On the Lactobacillus competence protein CoiA, the surface covered by this 90-residue minibinder is a patchwork of helices, strands and loops, where greasy side chains lie alongside polar and charged ones. All the structures and outcomes here come from a computer model, not from measurement, and real binding may differ.

The target: MYAALLNKELVLAVSEAGKVRENPAYLNQEVYRCPRCQKPVILVLSQKAEPFFKHYQAYRGLGEQEEHRQGKMLLKAALTAAGLNAKAEVPLADGALRADVLATPLLAFEVQCAPLSKGEFAHRHALYQAIGIKDVWLVGRRHFLGEKLKQTQLIFFRENRCWGSYYLEIHQEAGLIRLKYQIRQAPVSQTLLYRQVDFALDAEGIAALWHFRPLLPPPLADDWVKERDYLDQQLKEKSKLGQKLGELMYLAGYTVFTLPKEAFSTWRRPGEKSWLLKFLQQKTSP

The starting binder: MKIRFGLSEEEDKEFEKQFKEEFKDFDPNSKFYKLLYNQMKLAFSFMGFFTPEDDAEEPLERLLKVVKSYSKEELEDYVAGDQLFLKRNQ

The two are predicted to dock like this:
Amino acid sequence: MYAALLNKELVLAVSEAGKVRENPAYLNQEVYRCPRCQKPVILVLSQKAEPFFKHYQAYRGLGEQEEHRQGKMLLKAALTAAGLNAKAEVPLADGALRADVLATPLLAFEVQCAPLSKGEFAHRHALYQAIGIKDVWLVGRRHFLGEKLKQTQLIFFRENRCWGSYYLEIHQEAGLIRLKYQIRQAPVSQTLLYRQVDFALDAEGIAALWHFRPLLPPPLADDWVKERDYLDQQLKEKSKLGQKLGELMYLAGYTVFTLPKEAFSTWRRPGEKSWLLKFLQQKTSP
Amino acid sequence: MKIRFGLSEEEDKEFEKQFKEEFKDFDPNSKFYKLLYNQMKLAFSFMGFFTPEDDAEEPLERLLKVVKSYSKEELEDYVAGDQLFLKRNQ
């Protein structure tokens, strides 16, 4: 948009850009607002394009706390629109738990934006199990799944028959749940392969997520050479993985080039012990 | 119009049977009973999709055990829904 309100006056982006060019401290004034919705907007300046106003995606200084609040709000509203009597911030287990969103008496959603240790997760999960409530974890942007597995992400993986290994993300700025599913980890490396699908945080999106039944995953391409070369590099660099596997390989009498092909072609569930490690431990076991 | 979650005919019959037995002390013609029934049926149908298949326990018995652990006041509040979110935006 090319106009906004400043102190109840309509101002043009072109005029405001001129004032900022002459005095950069001019931007320390009152907040610009949208003439239609009155929400904050920012003046966007560039060297090559006309200046314009756009809505804030989030307030300044609002981080994971605001992400968490917005995620809970959107999720509760979507579940309510889908016909569930969802409730936010529900004390459970005699006050030992506070569910972010209780979707049904049996189903709690946790919106996890902040860091979470394995021990903290295990404690909360055990409390839910003790009271017979299923806990489904939707992670915020800090925890979004990339191409490589991080150890701190292992606690958020789940399994079911339809989706295989899966991972749920809440993208509150986009107003969606992203399902990453049929997740498999490379034979030796931390590389992940998965499919993904987005569901809007509304009644139709919740229903679509509920009914989502993907086809069987395609067969993985055999890229065993890439995984072999990765192991070889880990051994040469003496990484933590290279040292661990290298010691076992030496004791078992194997080199990178004499290992069975299965060591480099057997994909696994995220965080699962590799075929290679199982093989070497069997060979070096008394 | 609400989005409908499905149960098989067998699941639906079993839900009705167990719900009636578990809440036999409640008036089946009351507004509260009818609303609770519909919401628990939705909850049961919603639950079965997000749970791992390795959950071999009796899911309907588990649902009703957990629901029974709530007080009547908590169940009344659950059935009434939660509209406070919109009012808090001020």

Each round alters the incumbent, the best design so far, and is judged against it. Changes are always in the binder, and residues of the target are marked as such.

Q: Round 1 makes the change Tyr78→Phe in helix 4. What does removing a hydroxyl do?

A: Predicted binding is weaker. Tyr78 rests against the target's Asn85, Thr104 and Pro105, with a backbone hydrogen bond to that asparagine, but the variant cannot be placed with confidence. Phenylalanine keeps both ring and backbone, so these contacts don't explain the loss.

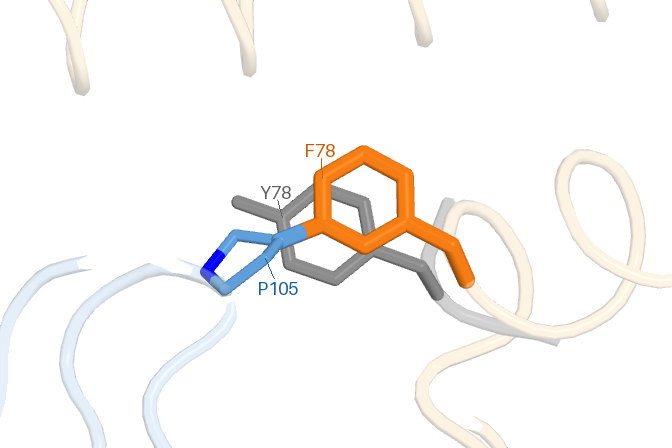
Tyr78→Phe near target Pro105, with the old binder laid onto the new pose, the old side chain gray, the new one orange and the target blue. Throughout, dashed lines are the polar contacts of just the one model drawn; a bond that most other predictions lack is treated as absent in the text.

Q: What about Val66→Glu in helix 3, together with Tyr70→Thr in the following loop?

A: The pair underperforms in silico, leaving no reliable pose. Val66 touches the target's Leu106 and Gly132, while Tyr70 leans on target Pro105 and hydrogen-bonds to its backbone. A charge beside leucine could be costly, as could threonine's shorter reach.

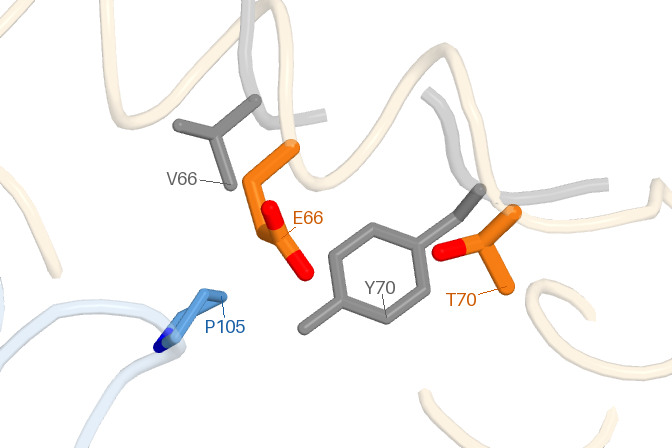
Val66→Glu and Tyr70→Thr near target Pro105, with the old binder overlaid on the new pose.

Q: How does Phe49→Asn in helix 2 fare?

A: It is predicted to be harmless, but no real gain, so the starting design stays. The ring lies against the target's Trp163, Trp210 and Arg213. In a shifted pose, asparagine still touches Trp210 and hydrogen-bonds to its backbone and to Arg213, while binder Phe46 reaches target Ile206. The new contacts may make up for the lost aromatic packing.

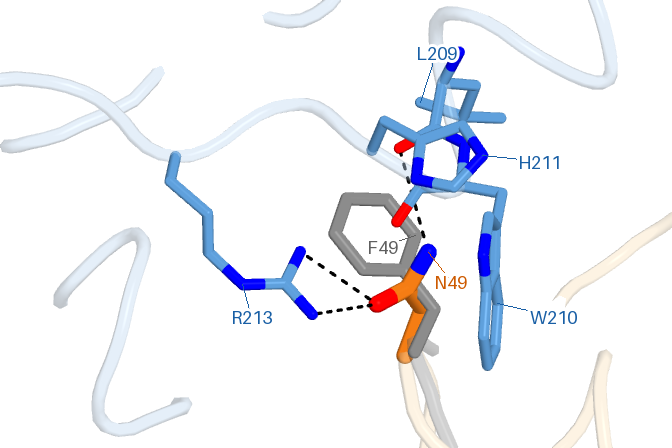
Phe49→Asn in overlay, with target Leu209, Trp210, His211 and Arg213.

Q: Round 4 tries Asp82→Ser in helix 4. What happens?

A: The design is predicted to bind far more tightly and becomes the incumbent. Asp82 sits against target Lys76, whereas serine has no lasting partner. The binder shifts: its Phe5 gains the target's Ala82, Ile206 and Ala207, while its Ile3 leaves target Ala207 and its Gln39 leaves target Asn85. A small, neutral residue may allow better seating, though the contacts don't show why losing an acid beside a lysine should help.

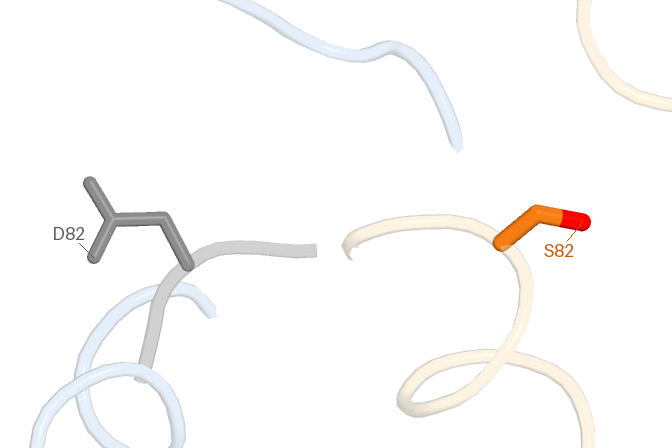
Asp82→Ser in overlay, with no target residue near enough to draw.

Q: What comes of pairing Phe5→Ala, in the opening loop, with Gln39→Tyr in helix 2?

A: The modelled interaction gets much weaker, and the binder's placement becomes uncertain. Alanine removes a ring that meets the target's Ala82, Ile206, Ala207 and Trp210. Tyrosine replaces a glutamine that hydrogen-bonds to the backbone of target Gly83. Lost packing, added bulk or both could be responsible.

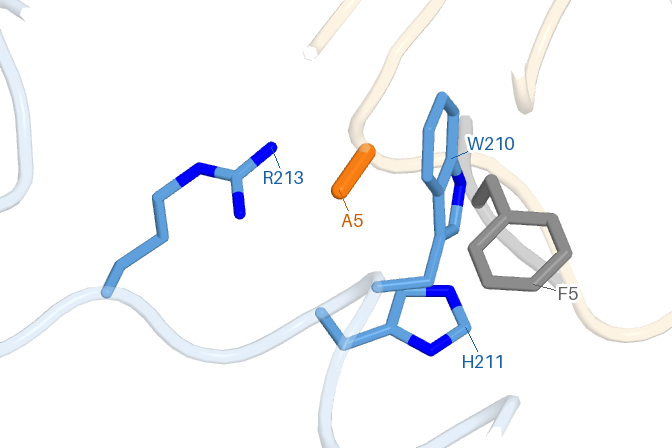
Phe5→Ala in overlay, with target Trp210, His211 and Arg213.

Q: How about Phe46→Met in helix 2, plus the loop changes Arg4→Met and Asp54→Tyr?

A: Together they are predicted to be harmful. Methionine at 46 keeps the target's Leu84, Leu107, Phe109 and Trp210, but loses Leu79, Ile206 and a backbone hydrogen bond to Trp210. A flexible chain may fill this hydrophobic pocket less well than a ring. Also gone are Asp54's salt bridge to target Lys134, Arg4's brush with target His211 and, as the pose moves, the contacts Phe5 gained in round 4.

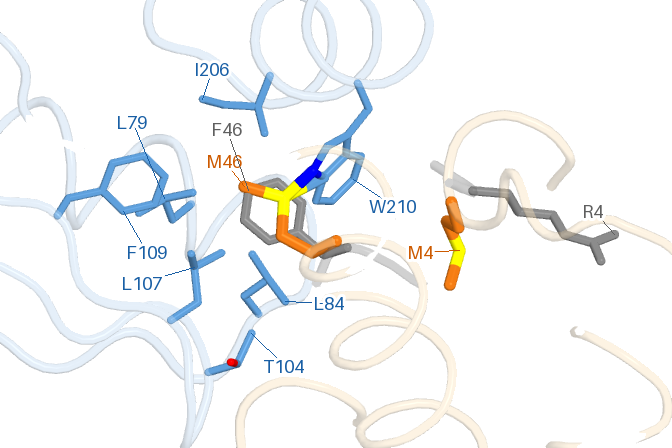
Phe46→Met and Arg4→Met, with target residues including Leu79, Leu84, Leu107, Phe109 and Trp210.

Q: What if Arg4→Gln comes with Val67→Met in helix 3?

A: Predicted binding is much weaker, with no trustworthy pose. Arg4 only grazes target His211, and Val67 sits against target Pro105. The longer methionine might crowd that proline, but neither change is tested alone.

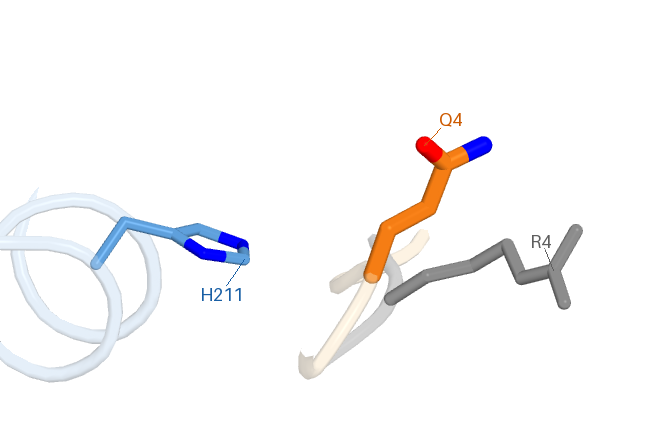
Arg4→Gln beside target His211.

Q: Round 8 adds a charge to helix 4 with Leu84→Glu. Does it matter?

A: Predicted binding is about the same, and the incumbent stays. The leucine skims target Ala25 and glutamate holds on to nothing, as might suit a mostly exposed position. Binder Phe5 again loses the target's Ala82, Ile206 and Ala207, which suggests those contacts are dispensable.

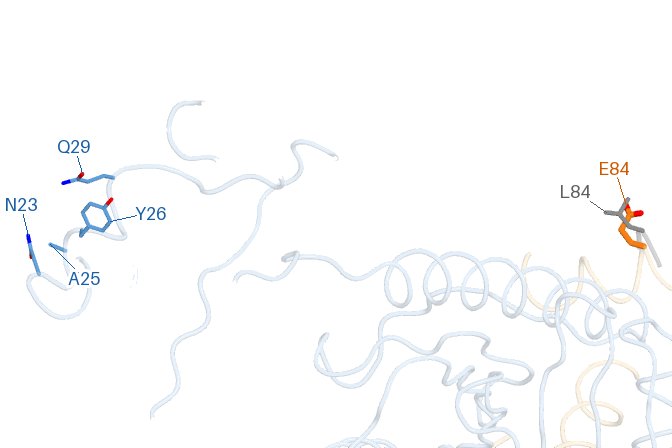
Leu84→Glu with target Asn23, Ala25, Tyr26 and Gln29.

Q: And a glutamate in helix 2, through Phe49→Glu?

A: This variant underperforms badly in silico. The ring's packing against the target's Trp163, Trp210 and Arg213 is given up, and no convincing pose replaces it. Since asparagine is tolerated here in round 3, the likelier problem is a negative charge among the tryptophans, even with an arginine nearby.

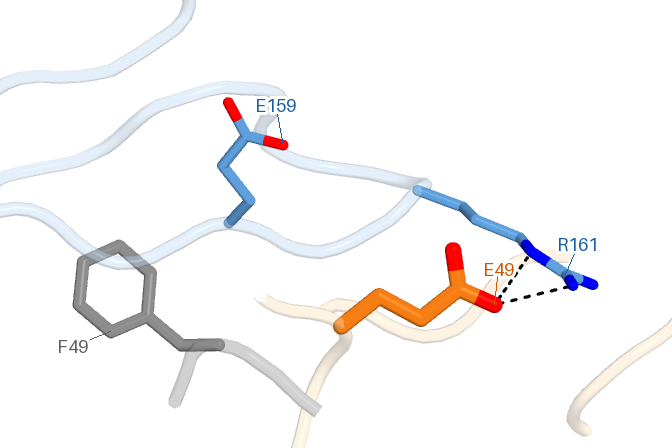
Phe49→Glu in overlay, with target Glu159 and Arg161.

Q: What follows from replacing two tyrosines, with Tyr70→Ser and Tyr78→Arg?

A: The binder is predicted to bind far more weakly, and its position is unresolved. Tyr70 now only brushes target Pro105, but Tyr78 covers both that proline and target Asn85, to which its backbone hydrogen-bonds. With round 1, this hints that position 78 prefers tyrosine, although the serine may contribute.

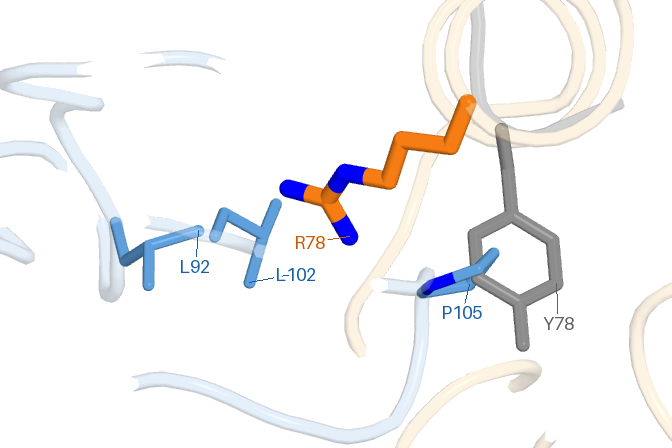
Tyr78→Arg in overlay, with target Leu92, Leu102 and Pro105.

Q: How do Ala43→Phe and Ser45→Phe in helix 2 work out alongside Glu53→Ser in the next loop?

A: They are predicted to be very harmful, and no dependable pose emerges. Ala43 lies against target Thr104, Ser45 makes a backbone hydrogen bond to target Trp210, and Glu53 lightly touches the target's Glu159, Asn160 and Arg161. Two large rings may not fit where the helix runs so close.

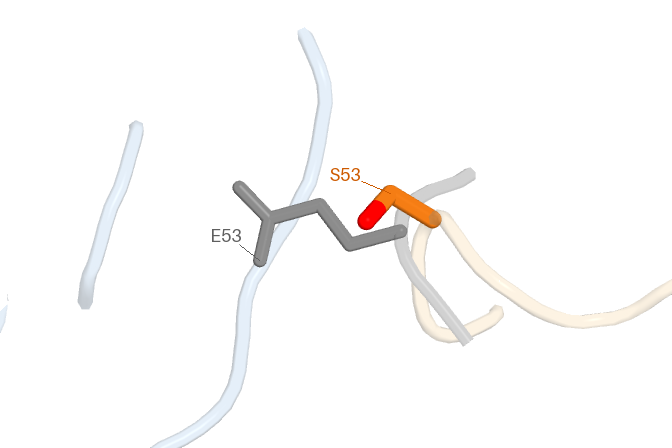
Glu53→Ser in overlay, with no target residue within drawing range.

Q: What does Arg62→Phe in helix 3 do on its own?

A: It makes the modelled interaction far weaker, with no clear docking position. Arg62 hydrogen-bonds to the backbone of target Gly132. A phenyl ring cannot donate that bond, so this spot probably needs a polar side chain with reach.

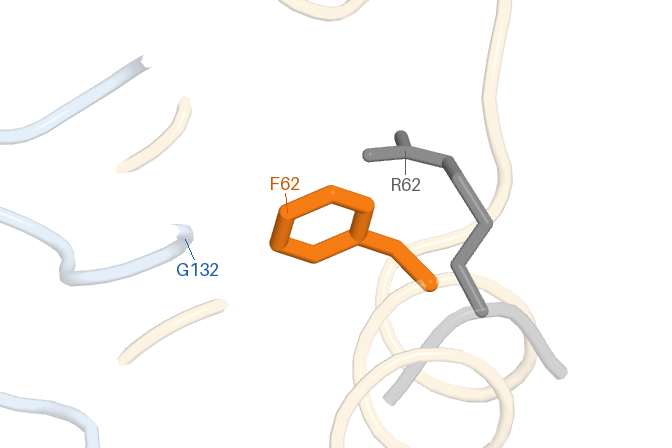
Arg62→Phe in overlay, with target Gly132.

Q: Round 13 combines the loop changes Ile3→Leu and Glu53→Lys with Leu84→Lys in helix 4. What is the result?

A: Predicted binding is far weaker. Position 3 lets go of target Ala203, and position 53 leaves the stretch around target Arg161, perhaps through charge repulsion. In the shifted pose, Lys84 meets target Gly83 and binder Arg88 bonds to the backbone of target Ala81. However, binder Phe50 loses target Phe109, and Tyr78 loses its bond to target Asn85.

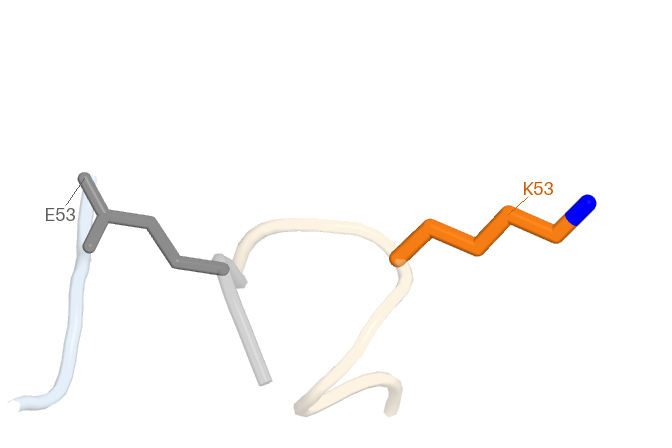
Glu53→Lys in overlay, with no target residue close enough to show.

Q: What happens when helix 2 takes Phe46→Asn and Phe50→Asp?

A: The design underperforms by a wide margin in silico and cannot be reliably placed. Both rings press on the target's Leu107 and Phe109. Phe46 also reaches its Leu79, Leu84, Ile206 and Trp210, and Phe50 its Val136. Small polar groups would likely pay to shed water here and get little packing in return.

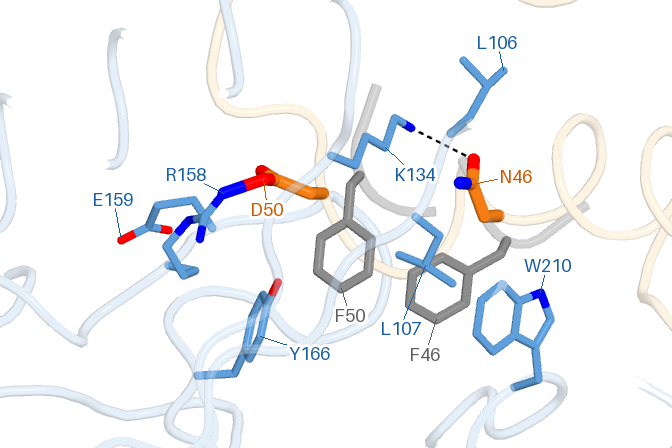
Phe46→Asn and Phe50→Asp in overlay, with target residues including Leu106, Leu107, Lys134 and Trp210.

Q: Phe49→Asn returns, now with Pro59→Leu in helix 3. How does the pair do?

A: It outperforms the incumbent in silico, and both changes carry forward. Asn49 keeps touching the target's Trp163 and Trp210, and hydrogen-bonds with its Asn160, Arg213 and Leu209 backbone. Binder Phe50 gains target Trp163, while Phe5 sheds its round 4 gains. Position 59 just grazes target Leu106 either way. Asn49 alone makes no real difference in round 3, so the benefit could come from Leu59, the pairing or the Ser82 background.

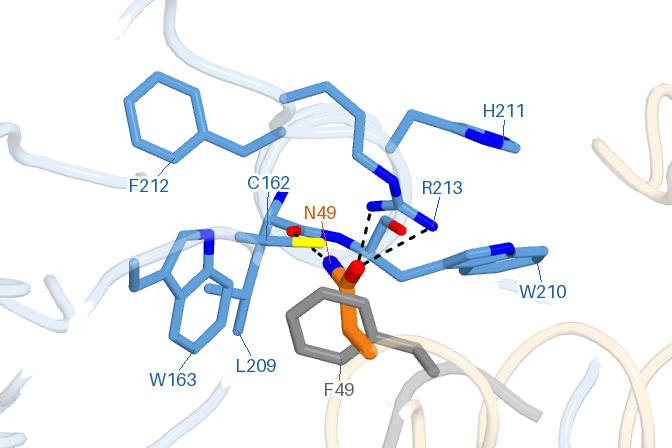
Phe49→Asn with target residues including Trp163, Leu209, Trp210 and Arg213.

Q: What about Ala43→Thr, Glu53→Asp and Leu59→Gln together?

A: Predicted binding is stronger, making this the incumbent. Thr43 stays on target Thr104, and Gln59 still only skims target Leu106. Asp53 gives up a salt bridge to target Arg161, but keeps its packing and its bond to that residue's backbone, and adds target Asn160. Binder Pro52 gains target Arg161, Asp54 forms a salt bridge with target Lys134, and Phe46 reaches target Thr104, though binder Leu63 leaves target Leu106. The shorter acid may draw the loop closer, but no change is isolated.

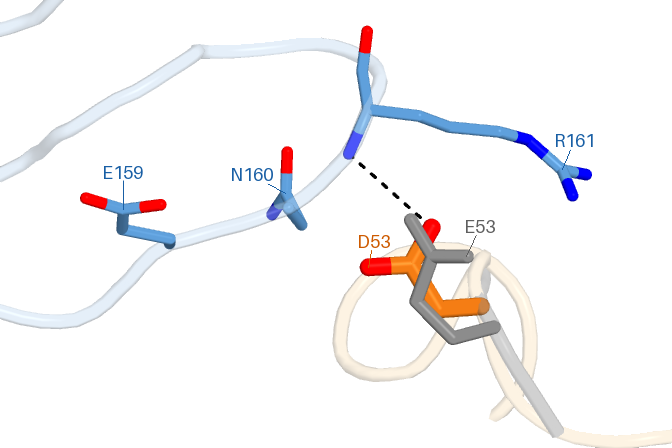
Glu53→Asp in overlay, with target Glu159, Asn160 and Arg161.

The best design overall carries Ala43→Thr, Phe49→Asn, Glu53→Asp, Pro59→Gln and Asp82→Ser. It has a confidently modelled interface and is predicted to bind far more tightly than the start.

Its sequence: MKIRFGLSEEEDKEFEKQFKEEFKDFDPNSKFYKLLYNQMKLTFSFMGNFTPDDDAEEQLERLLKVVKSYSKEELEDYVAGSQLFLKRNQ

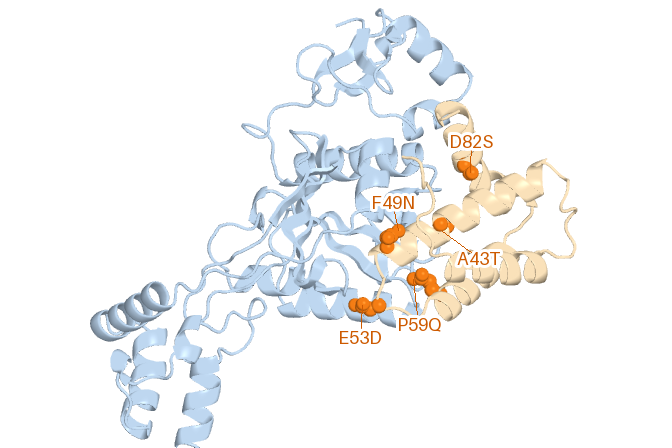
The whole final complex, with the target pale blue, the binder pale orange and side chains that differ from the start as orange spheres.

For this target, the predictions favor large hydrophobic rings at binder positions 46 and 50, set into the patch around the target's Leu107, Phe109 and Trp210 and flanked by binder Leu42 and Met47. Position 43 does well with alanine or threonine. Position 49 accepts phenylalanine or a neutral, hydrogen-bonding asparagine.

Around that core, they favor Tyr78 against the target's Asn85 and Pro105, Arg62 reaching the backbone of target Gly132, and acids at 53 and 54 facing the target's Arg161 and Lys134. Serine is preferred to aspartate at 82. They argue against glutamate at 49 and phenylalanine at 62 or 78. Less certainly, since these changes come in groups, they also disfavor polar residues at 46 and 50, bulky rings at 43 and 45, and lysine at 53.